The target is a bacterial PIN domain-containing protein: MNLLLDTQIMLWRLLHTATRELMATKHCLVSVASIWEVAIKYRLGKLAVDPTSFRDESLAAGATLLPINDAHAIETVRLPGIYEDPFDRLLIAQAGIEGLVAVSADARWDQYGIARRRP

The starting binder is a nanobody: QVQLVESGGGLVQPGGSLRLSCAASGFTFYDYLMIWVRQAPGKGPEWIAYINKSDPKNRDDSTKGRFTISRDNAKNTLYLQMTSLKPEDTALYYCARLDEDTNEIDYRGPGTQVTVSS

Structure prediction before any mutation:
Amino acid sequence: MNLLLDTQIMLWRLLHTATRELMATKHCLVSVASIWEVAIKYRLGKLAVDPTSFRDESLAAGATLLPINDAHAIETVRLPGIYEDPFDRLLIAQAGIEGLVAVSADARWDQYGIARRRP
Amino acid sequence: QVQLVESGGGLVQPGGSLRLSCAASGFTFYDYLMIWVRQAPGKGPEWIAYINKSDPKNRDDSTKGRFTISRDNAKNTLYLQMTSLKPEDTALYYCARLDEDTNEIDYRGPGTQVTVSS
Repeated sequence: MNLLLDTQIMLWRLLHTATRELMATKHCLVSVASIWEVAIKYRLGKLAVDPTSFRDESLAAGATLLPINDAHAIETVRLPGIYEDPFDRLLIAQAGIEGLVAVSADARWDQYGIARRRP
Repeated sequence: QVQLVESGGGLVQPGGSLRLSCAASGFTFYDYLMIWVRQAPGKGPEWIAYINKSDPKNRDDSTKGRFTISRDNAKNTLYLQMTSLKPEDTALYYCARLDEDTNEIDYRGPGTQVTVSS
């Protein structure tokens, strides 16, 4: 089972121990879109985790990076018109296109018709 | 009103030790994730350690084994014990409260300066 961790769950890996057990038993992916979201929030002063550290620690924890391709970006147009963060929409599109199970605490992701696992 | 006030910084020789304190008021301290962050001049902020109630997490790479976070919930105080200090540890150190749902900093203190120099 290949899991796509949302940005918040991977940040929890860096800040909390509970996500470490999930990653030890499953193959986990972290999107390049999450790195970009971290970069924006870091520059705004909302996060103290810089994007390079986020990437490096994700890889050190055993995650695989999932690049963004054109199909991922295009698929976002087909998602329902729910008020959602554009990064969340891209992660949801990637999960659907790549056949991944999303790991997110946000139950609103269930409305997009993808497989979701609670963290 | 939420307040966080750091103290305990200063000038220290390489190899020295400091204990930073962060006095918290205006919220239920025990309920919140607290974090220490440092920022050197001309550089971005760098998280050092956080603590959830009693469960600390120290950052492994740059401060490995030298810095220890703790809290005293009865005194509404967060601590950072720093040992084996190096010149590259020179920075403004501040504490911050994290929003549990977003992991974003919602309040921070003004910081206390740590300078490690001969």

Residues are numbered sequentially along each chain, not by an antibody scheme. All structures and binding outcomes here come from computational prediction, not from measurement.

The site includes a largely hydrophobic helical patch around target W12 and L15, with H16 beside it, and a stretch running from target K41 and Y42 into the loop K46 to V49. The nanobody's W47 and I105 form backbone hydrogen bonds with that loop, while its framework residues V37 and P45 rest against target A48 and Y42, respectively.

What happens with L33N, N52Q and T102Y together? In CDR1, L33 rests against target H16. N52 in CDR2 grazes the same histidine, and T102 in CDR3 just reaches target Q8.

Prediction: The modelled interface deteriorates, and the variant has no reliable placement on the target. Making position 33 polar may cost hydrophobic contact, but the three substitutions cannot be judged separately.

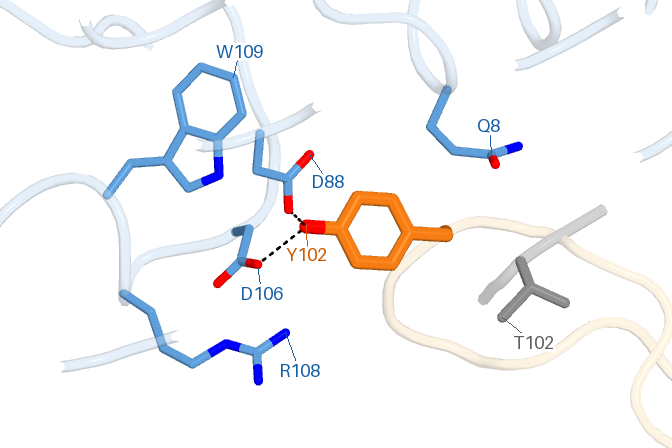
T102Y near target Q8, with the old side chain in gray, the new one in orange and target residues in blue. Only one of the repeated predictions is pictured each time, with dashes for its possible hydrogen bonds; the discussion ignores those that don't recur across predictions.

How does CDR3 respond to L98N, T102S and N103D? L98 and T102 lightly contact target L15 and Q8, respectively, and N103 lies against L15.

Prediction: These substitutions are expected to reduce affinity, and the binding geometry becomes uncertain. One possible cost is placing a charged aspartate, which prefers water, beside a target leucine.

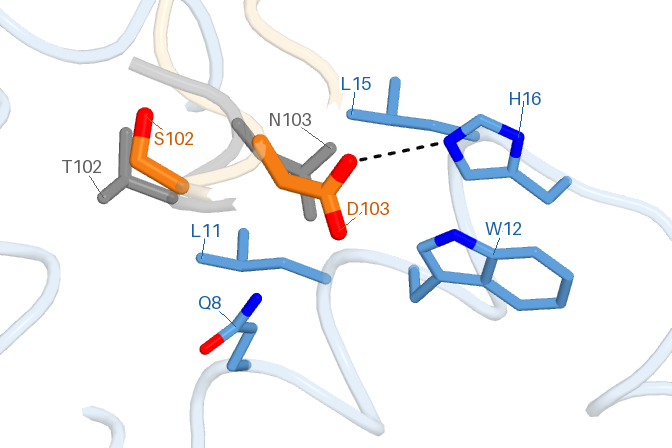
N103D and T102S, with target Q8, W12 and L15.

What do E100W and E104N do in the same loop? E100 skims target W12, while E104 forms a salt bridge with target K41 and contacts K46 and L47.

Prediction: The modelled interface worsens, leaving no trustworthy pose. Neutral asparagine cannot keep the salt bridge, though the bulky tryptophan could also be responsible.

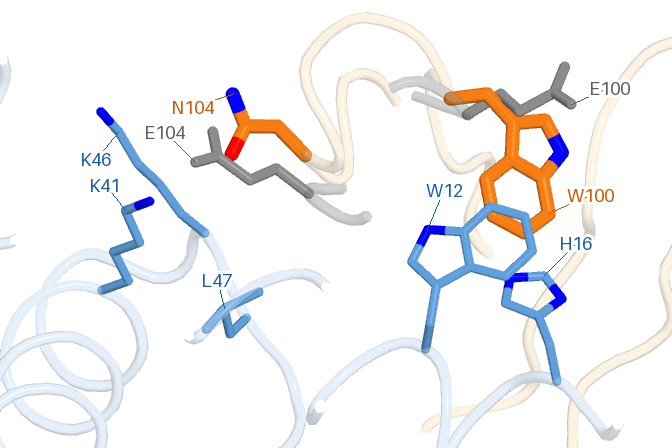
E100W and E104N overlaid on the earlier pose, with target W12, K41 and K46.

What if N103F is paired with E104K? These replace N103 beside target L15 and the glutamate that pairs with target K41.

Prediction: Affinity is expected to fall, and no dependable arrangement emerges. A lysine facing target K41 and K46 plausibly turns attraction into repulsion, although this variant does not isolate that effect.

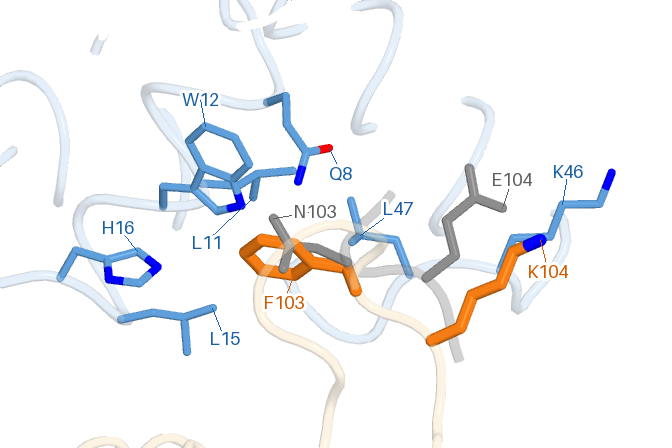
N103F and E104K, with target W12, L15 and K46.

How do R59Q, T102Y and E104D fare? R59 in CDR2 makes a hydrogen bond to target S53 and a salt bridge to target E57. T102 brushes target Q8, and E104 pairs with target K41.

Prediction: The modelled interface deteriorates, with the nanobody's position unresolved. Glutamine lacks arginine's charge and aspartate is shorter than glutamate, so both salt bridges may suffer.

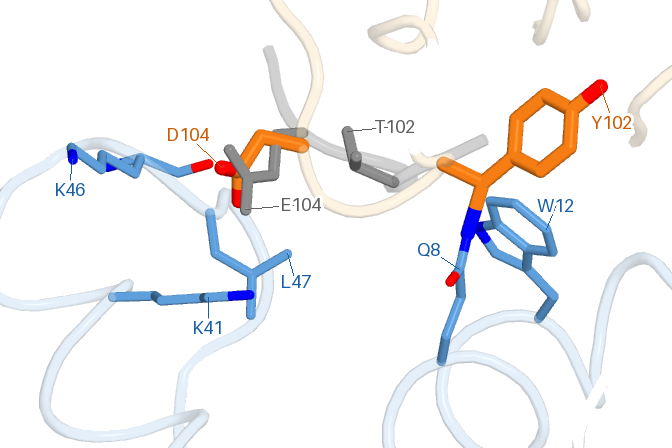
T102Y and E104D, with target Q8, K41 and K46.

What follows from Y50F, R59H and E104T? Y50 in CDR2 leans on target L15 and hydrogen-bonds to its backbone. R59 and E104 supply the salt bridges to target E57 and K41.

Prediction: The set is expected to reduce affinity, and its contacts cannot be assigned reliably. Each substitution removes a group that had a polar partner, so any of them could contribute.

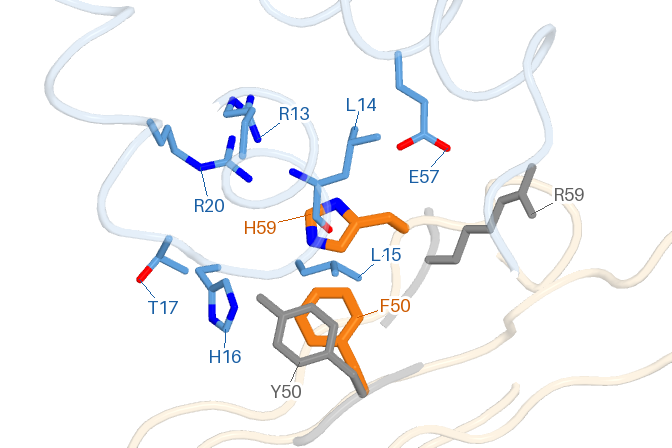
Y50F and R59H overlaid on the earlier pose, with target L15, H16 and E57.

What about D55L with N103F? D55 in CDR2 has no consistent target contact, while N103 sits against target L15.

Prediction: The modelled interface is about as good as before, so neither substitution is kept. F103 contacts target L11, W12 and L15, while the binder's L55 finds no steady partner. The broader contact does not explain the lack of gain, but tolerance of phenylalanine here points toward E104K as the problem in the earlier pair.

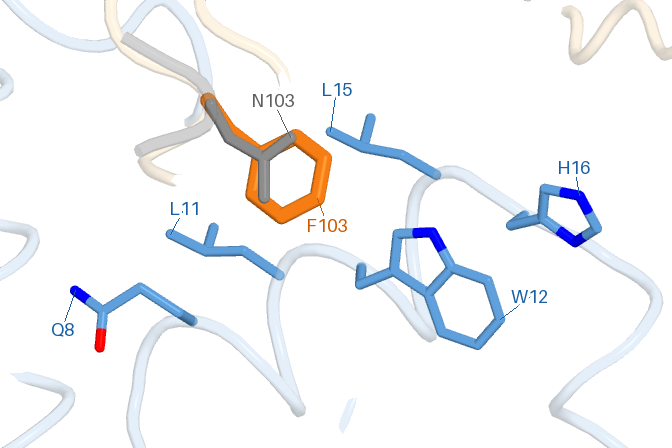
N103F, with target L11, W12 and L15.

What does R59Y do alone? The arginine it replaces bonds with target S53 and E57.

Prediction: Expected affinity drops, and the variant cannot be placed with confidence. Tyrosine can form hydrogen bonds but not a salt bridge, which suggests that arginine's pairing with target E57 matters.

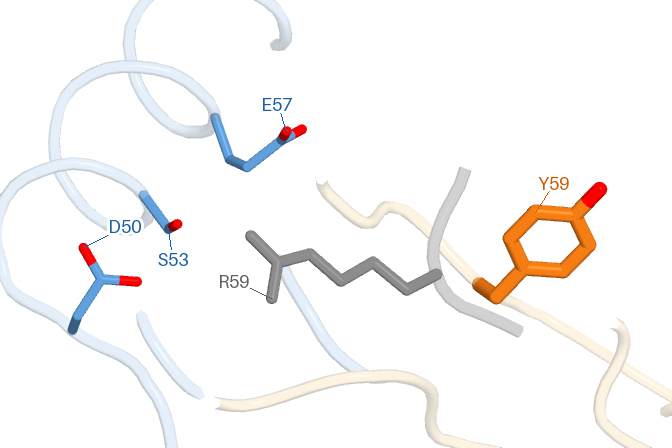
R59Y, with target D50, S53 and E57.

How does K57R fare in CDR2? The binder's K57 lies near target R20, another positive charge.

Prediction: Expected affinity is essentially unchanged, and the starting nanobody remains the best design so far. R57 gains a hydrogen bond to target T17, perhaps worth little because water can supply similar bonds.

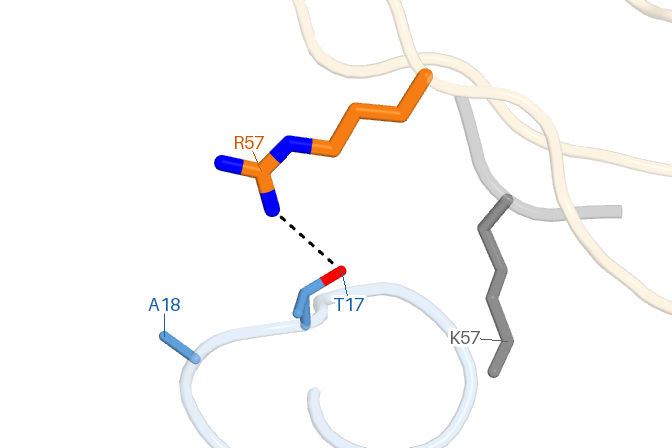
K57R near target T17 and A18, with the old binder overlaid on the new pose.

What is the effect of L33M? The original leucine contacts target H16.

Prediction: The modelled interface holds level, and the substitution is not carried forward. M33 settles against target W12 and L15, and the binder's N103 gains a hydrogen bond to W12. One hydrophobic side chain seems to stand in for another.

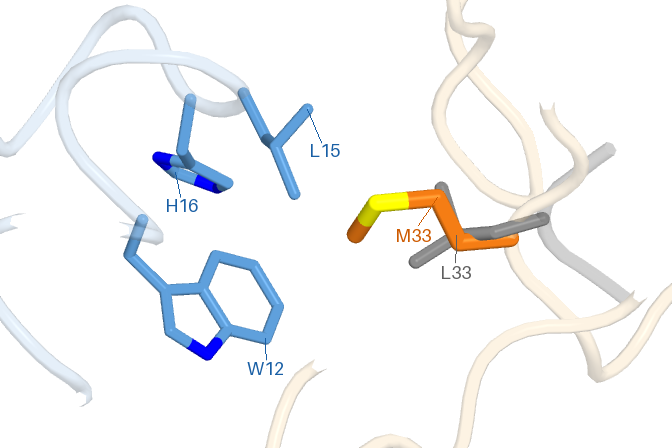
L33M, with target W12, L15 and H16.

What if N52H accompanies K57R? N52 makes only glancing contact with target H16, and K57 is close to target R20.

Prediction: The modelled interface improves, making this the best design so far. H52 lies against target W12 and H16 and hydrogen-bonds to H16. R57 bonds to the backbone of target L14, though it sits near the positive R13 and R20. Since K57R alone changes little, the histidine probably makes the difference, offering both a flat ring and a polar partner.

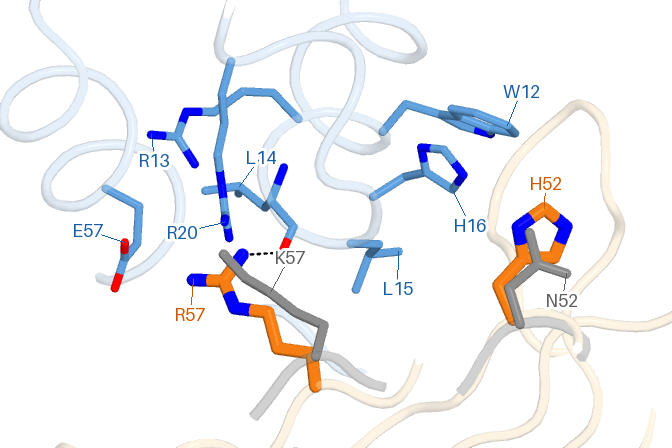
K57R and N52H, with target W12, L14, H16 and R20.

On this new background, what do D101I, E104R and I105L do? D101 grazes target Q8, E104 contacts target K46 and pairs with K41, and I105 shares a backbone hydrogen bond with K46.

Prediction: A large loss of affinity is expected, with no credible pose. Charge reversal beside two target lysines is a likely contributor, though the other substitutions may also disturb CDR3.

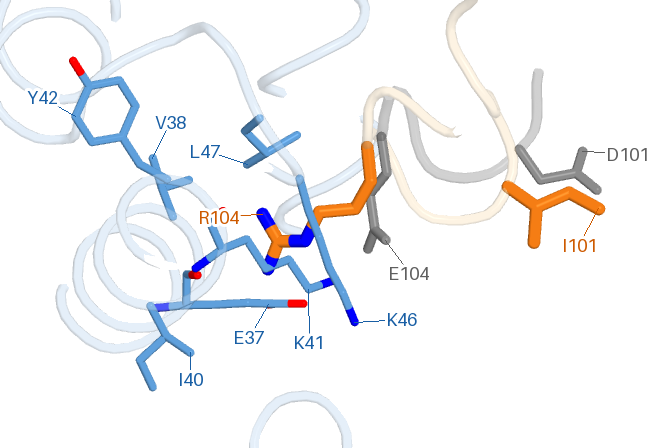
D101I and E104R overlaid on the earlier pose, with target K41, Y42 and K46.

How do Y50T and I105P fare? Y50 now contacts target L14 and L15 and hydrogen-bonds to the backbone from L14 to H16. The backbone of I105 pairs with that of target K46.

Prediction: The modelled interface deteriorates sharply, and no placement is convincing. Proline lacks a backbone amide hydrogen and restricts the chain's shape, so it may break the pairing with target K46. The share due to Y50T is unknown.

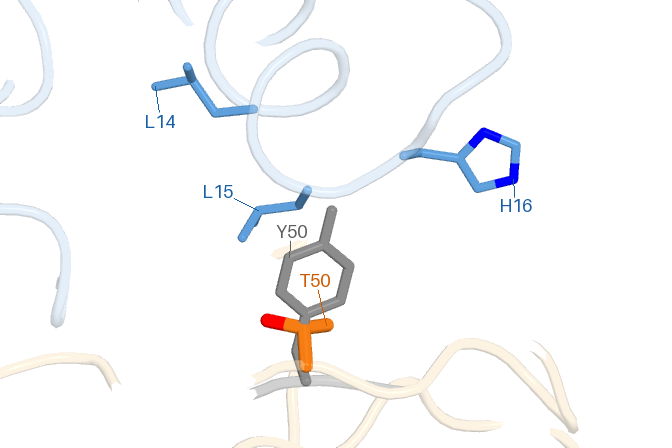
Y50T overlaid on the earlier pose, with target L14, L15 and H16.

What comes of L33I, Y50G and D55E? L33 now only brushes target L15, Y50 bonds to the target backbone from L14 to H16, and D55 has no regular partner.

Prediction: The combination is expected to enhance affinity, and all three substitutions are carried forward. I33 rests on target L15, G50 skims it, and E55 lightly touches target L15 and T17. R57 gains contact with L15 and a hydrogen bond to T17 while leaving target R13, and N103 shifts from target L15 to W12. Removing the tyrosine may let its neighbors fit better. No single substitution can take the credit, but the tyrosine's hydrogen bonds appear dispensable here.

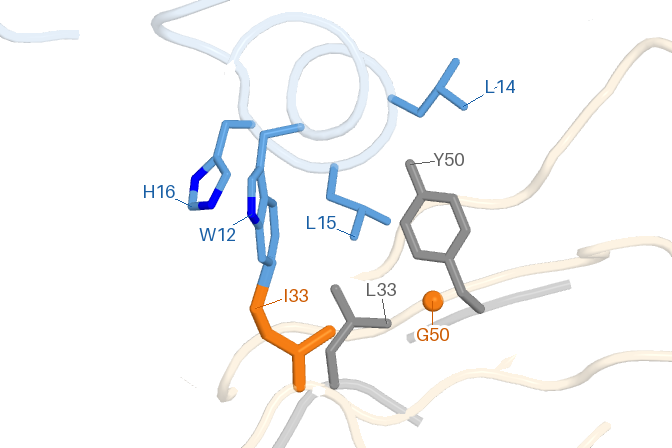
Y50G and L33I, with target W12, L14, L15 and H16.

What happens with R57E? The binder's R57 lies along target L14 and L15, hydrogen-bonds to T17 and the L15 backbone, and remains near the positive R20.

Prediction: Expected affinity falls steeply. The pose shifts, and the new glutamate retains only a faint contact with target L15. Arginine's reach and hydrogen bonding apparently outweigh any benefit of an opposite charge near target R20.

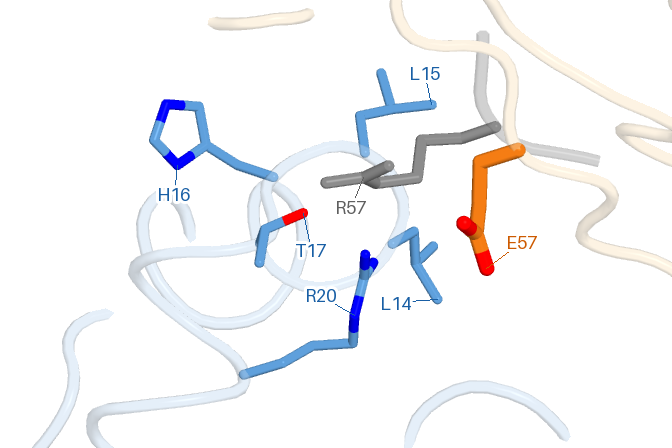
R57E, with target L14, L15, T17 and R20.

And R57L with R59K? R57 contacts target L14, L15 and T17, while R59 forms the salt bridge with target E57.

Prediction: The modelled interface becomes much worse and lacks a well-defined pose. Leucine gives up side-chain hydrogen bonds, and lysine keeps the charge without arginine's broad, flat tip. Either difference may matter.

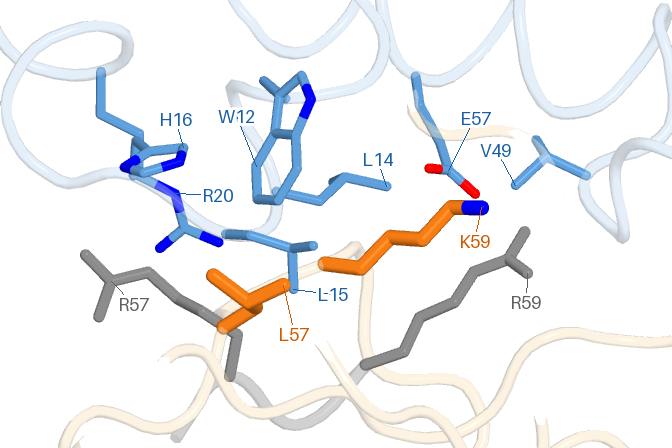
R57L and R59K overlaid on the earlier pose, with target L14, L15, R20 and E57.

What does N103L do? In the best design so far, N103 rests against target W12.

Prediction: The modelled interface improves greatly, and the substitution is kept. L103 nestles against target L11, W12 and L15. H52 regains contact with target W12 and its hydrogen bond to H16, and R59 reaches target L14, while R57 loses its bond to target T17. Leucine probably suits this hydrophobic patch better than a polar amide does. Phenylalanine reaches the same residues without a gain in an earlier variant, so shape or the surrounding substitutions seem to matter too.

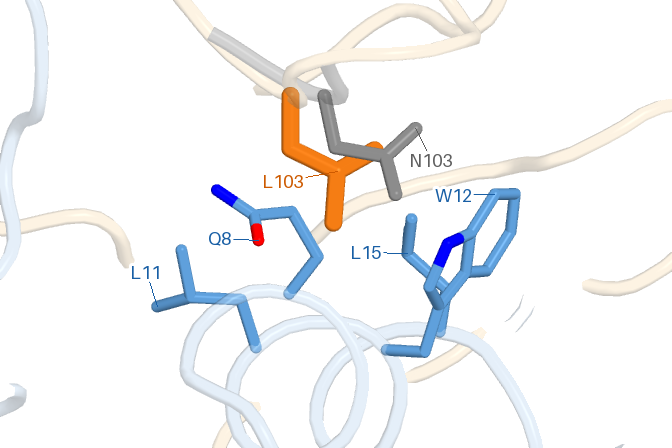
N103L, with target Q8, L11, W12 and L15.

The best design overall carries L33I, Y50G, N52H, D55E, K57R and N103L, and its confidently modelled interface is far better than the starting one: QVQLVESGGGLVQPGGSLRLSCAASGFTFYDYIMIWVRQAPGKGPEWIAGIHKSEPRNRDDSTKGRFTISRDNAKNTLYLQMTSLKPEDTALYYCARLDEDTLEIDYRGPGTQVTVSS

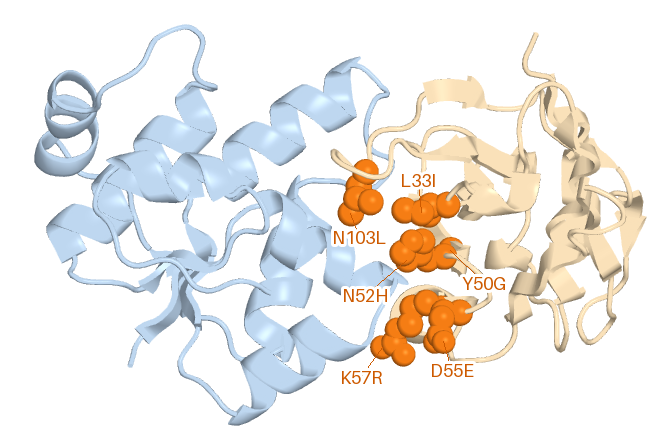
The final complex, with the target in pale blue, the binder in pale orange and side chains that differ from the start as orange spheres.

Against this target, the predictions favor covering its L11, W12, L14 and L15 with well-fitting side chains. On the binder, the clearest support is for leucine at 103 and for histidine at 52, which also hydrogen-bonds to target H16. Isoleucine at 33, glycine at 50 and glutamate at 55 are favored as a group.

Around that core, they favor arginine at binder position 57 along target L14 and L15, arginine at 59 facing target E57, and glutamate at 104 facing target K41, although 104 is never changed alone. The binder's I105 holds target K46 through its backbone, and the untested framework residues V37, P45 and W47 keep their contacts with target Y42, A48 and V49.

The predictions argue against glutamate at binder position 57 and tyrosine at 59. With less certainty, because the substitutions come in groups, they also discourage a negative charge at 103, a positive charge at 104 and proline at 105.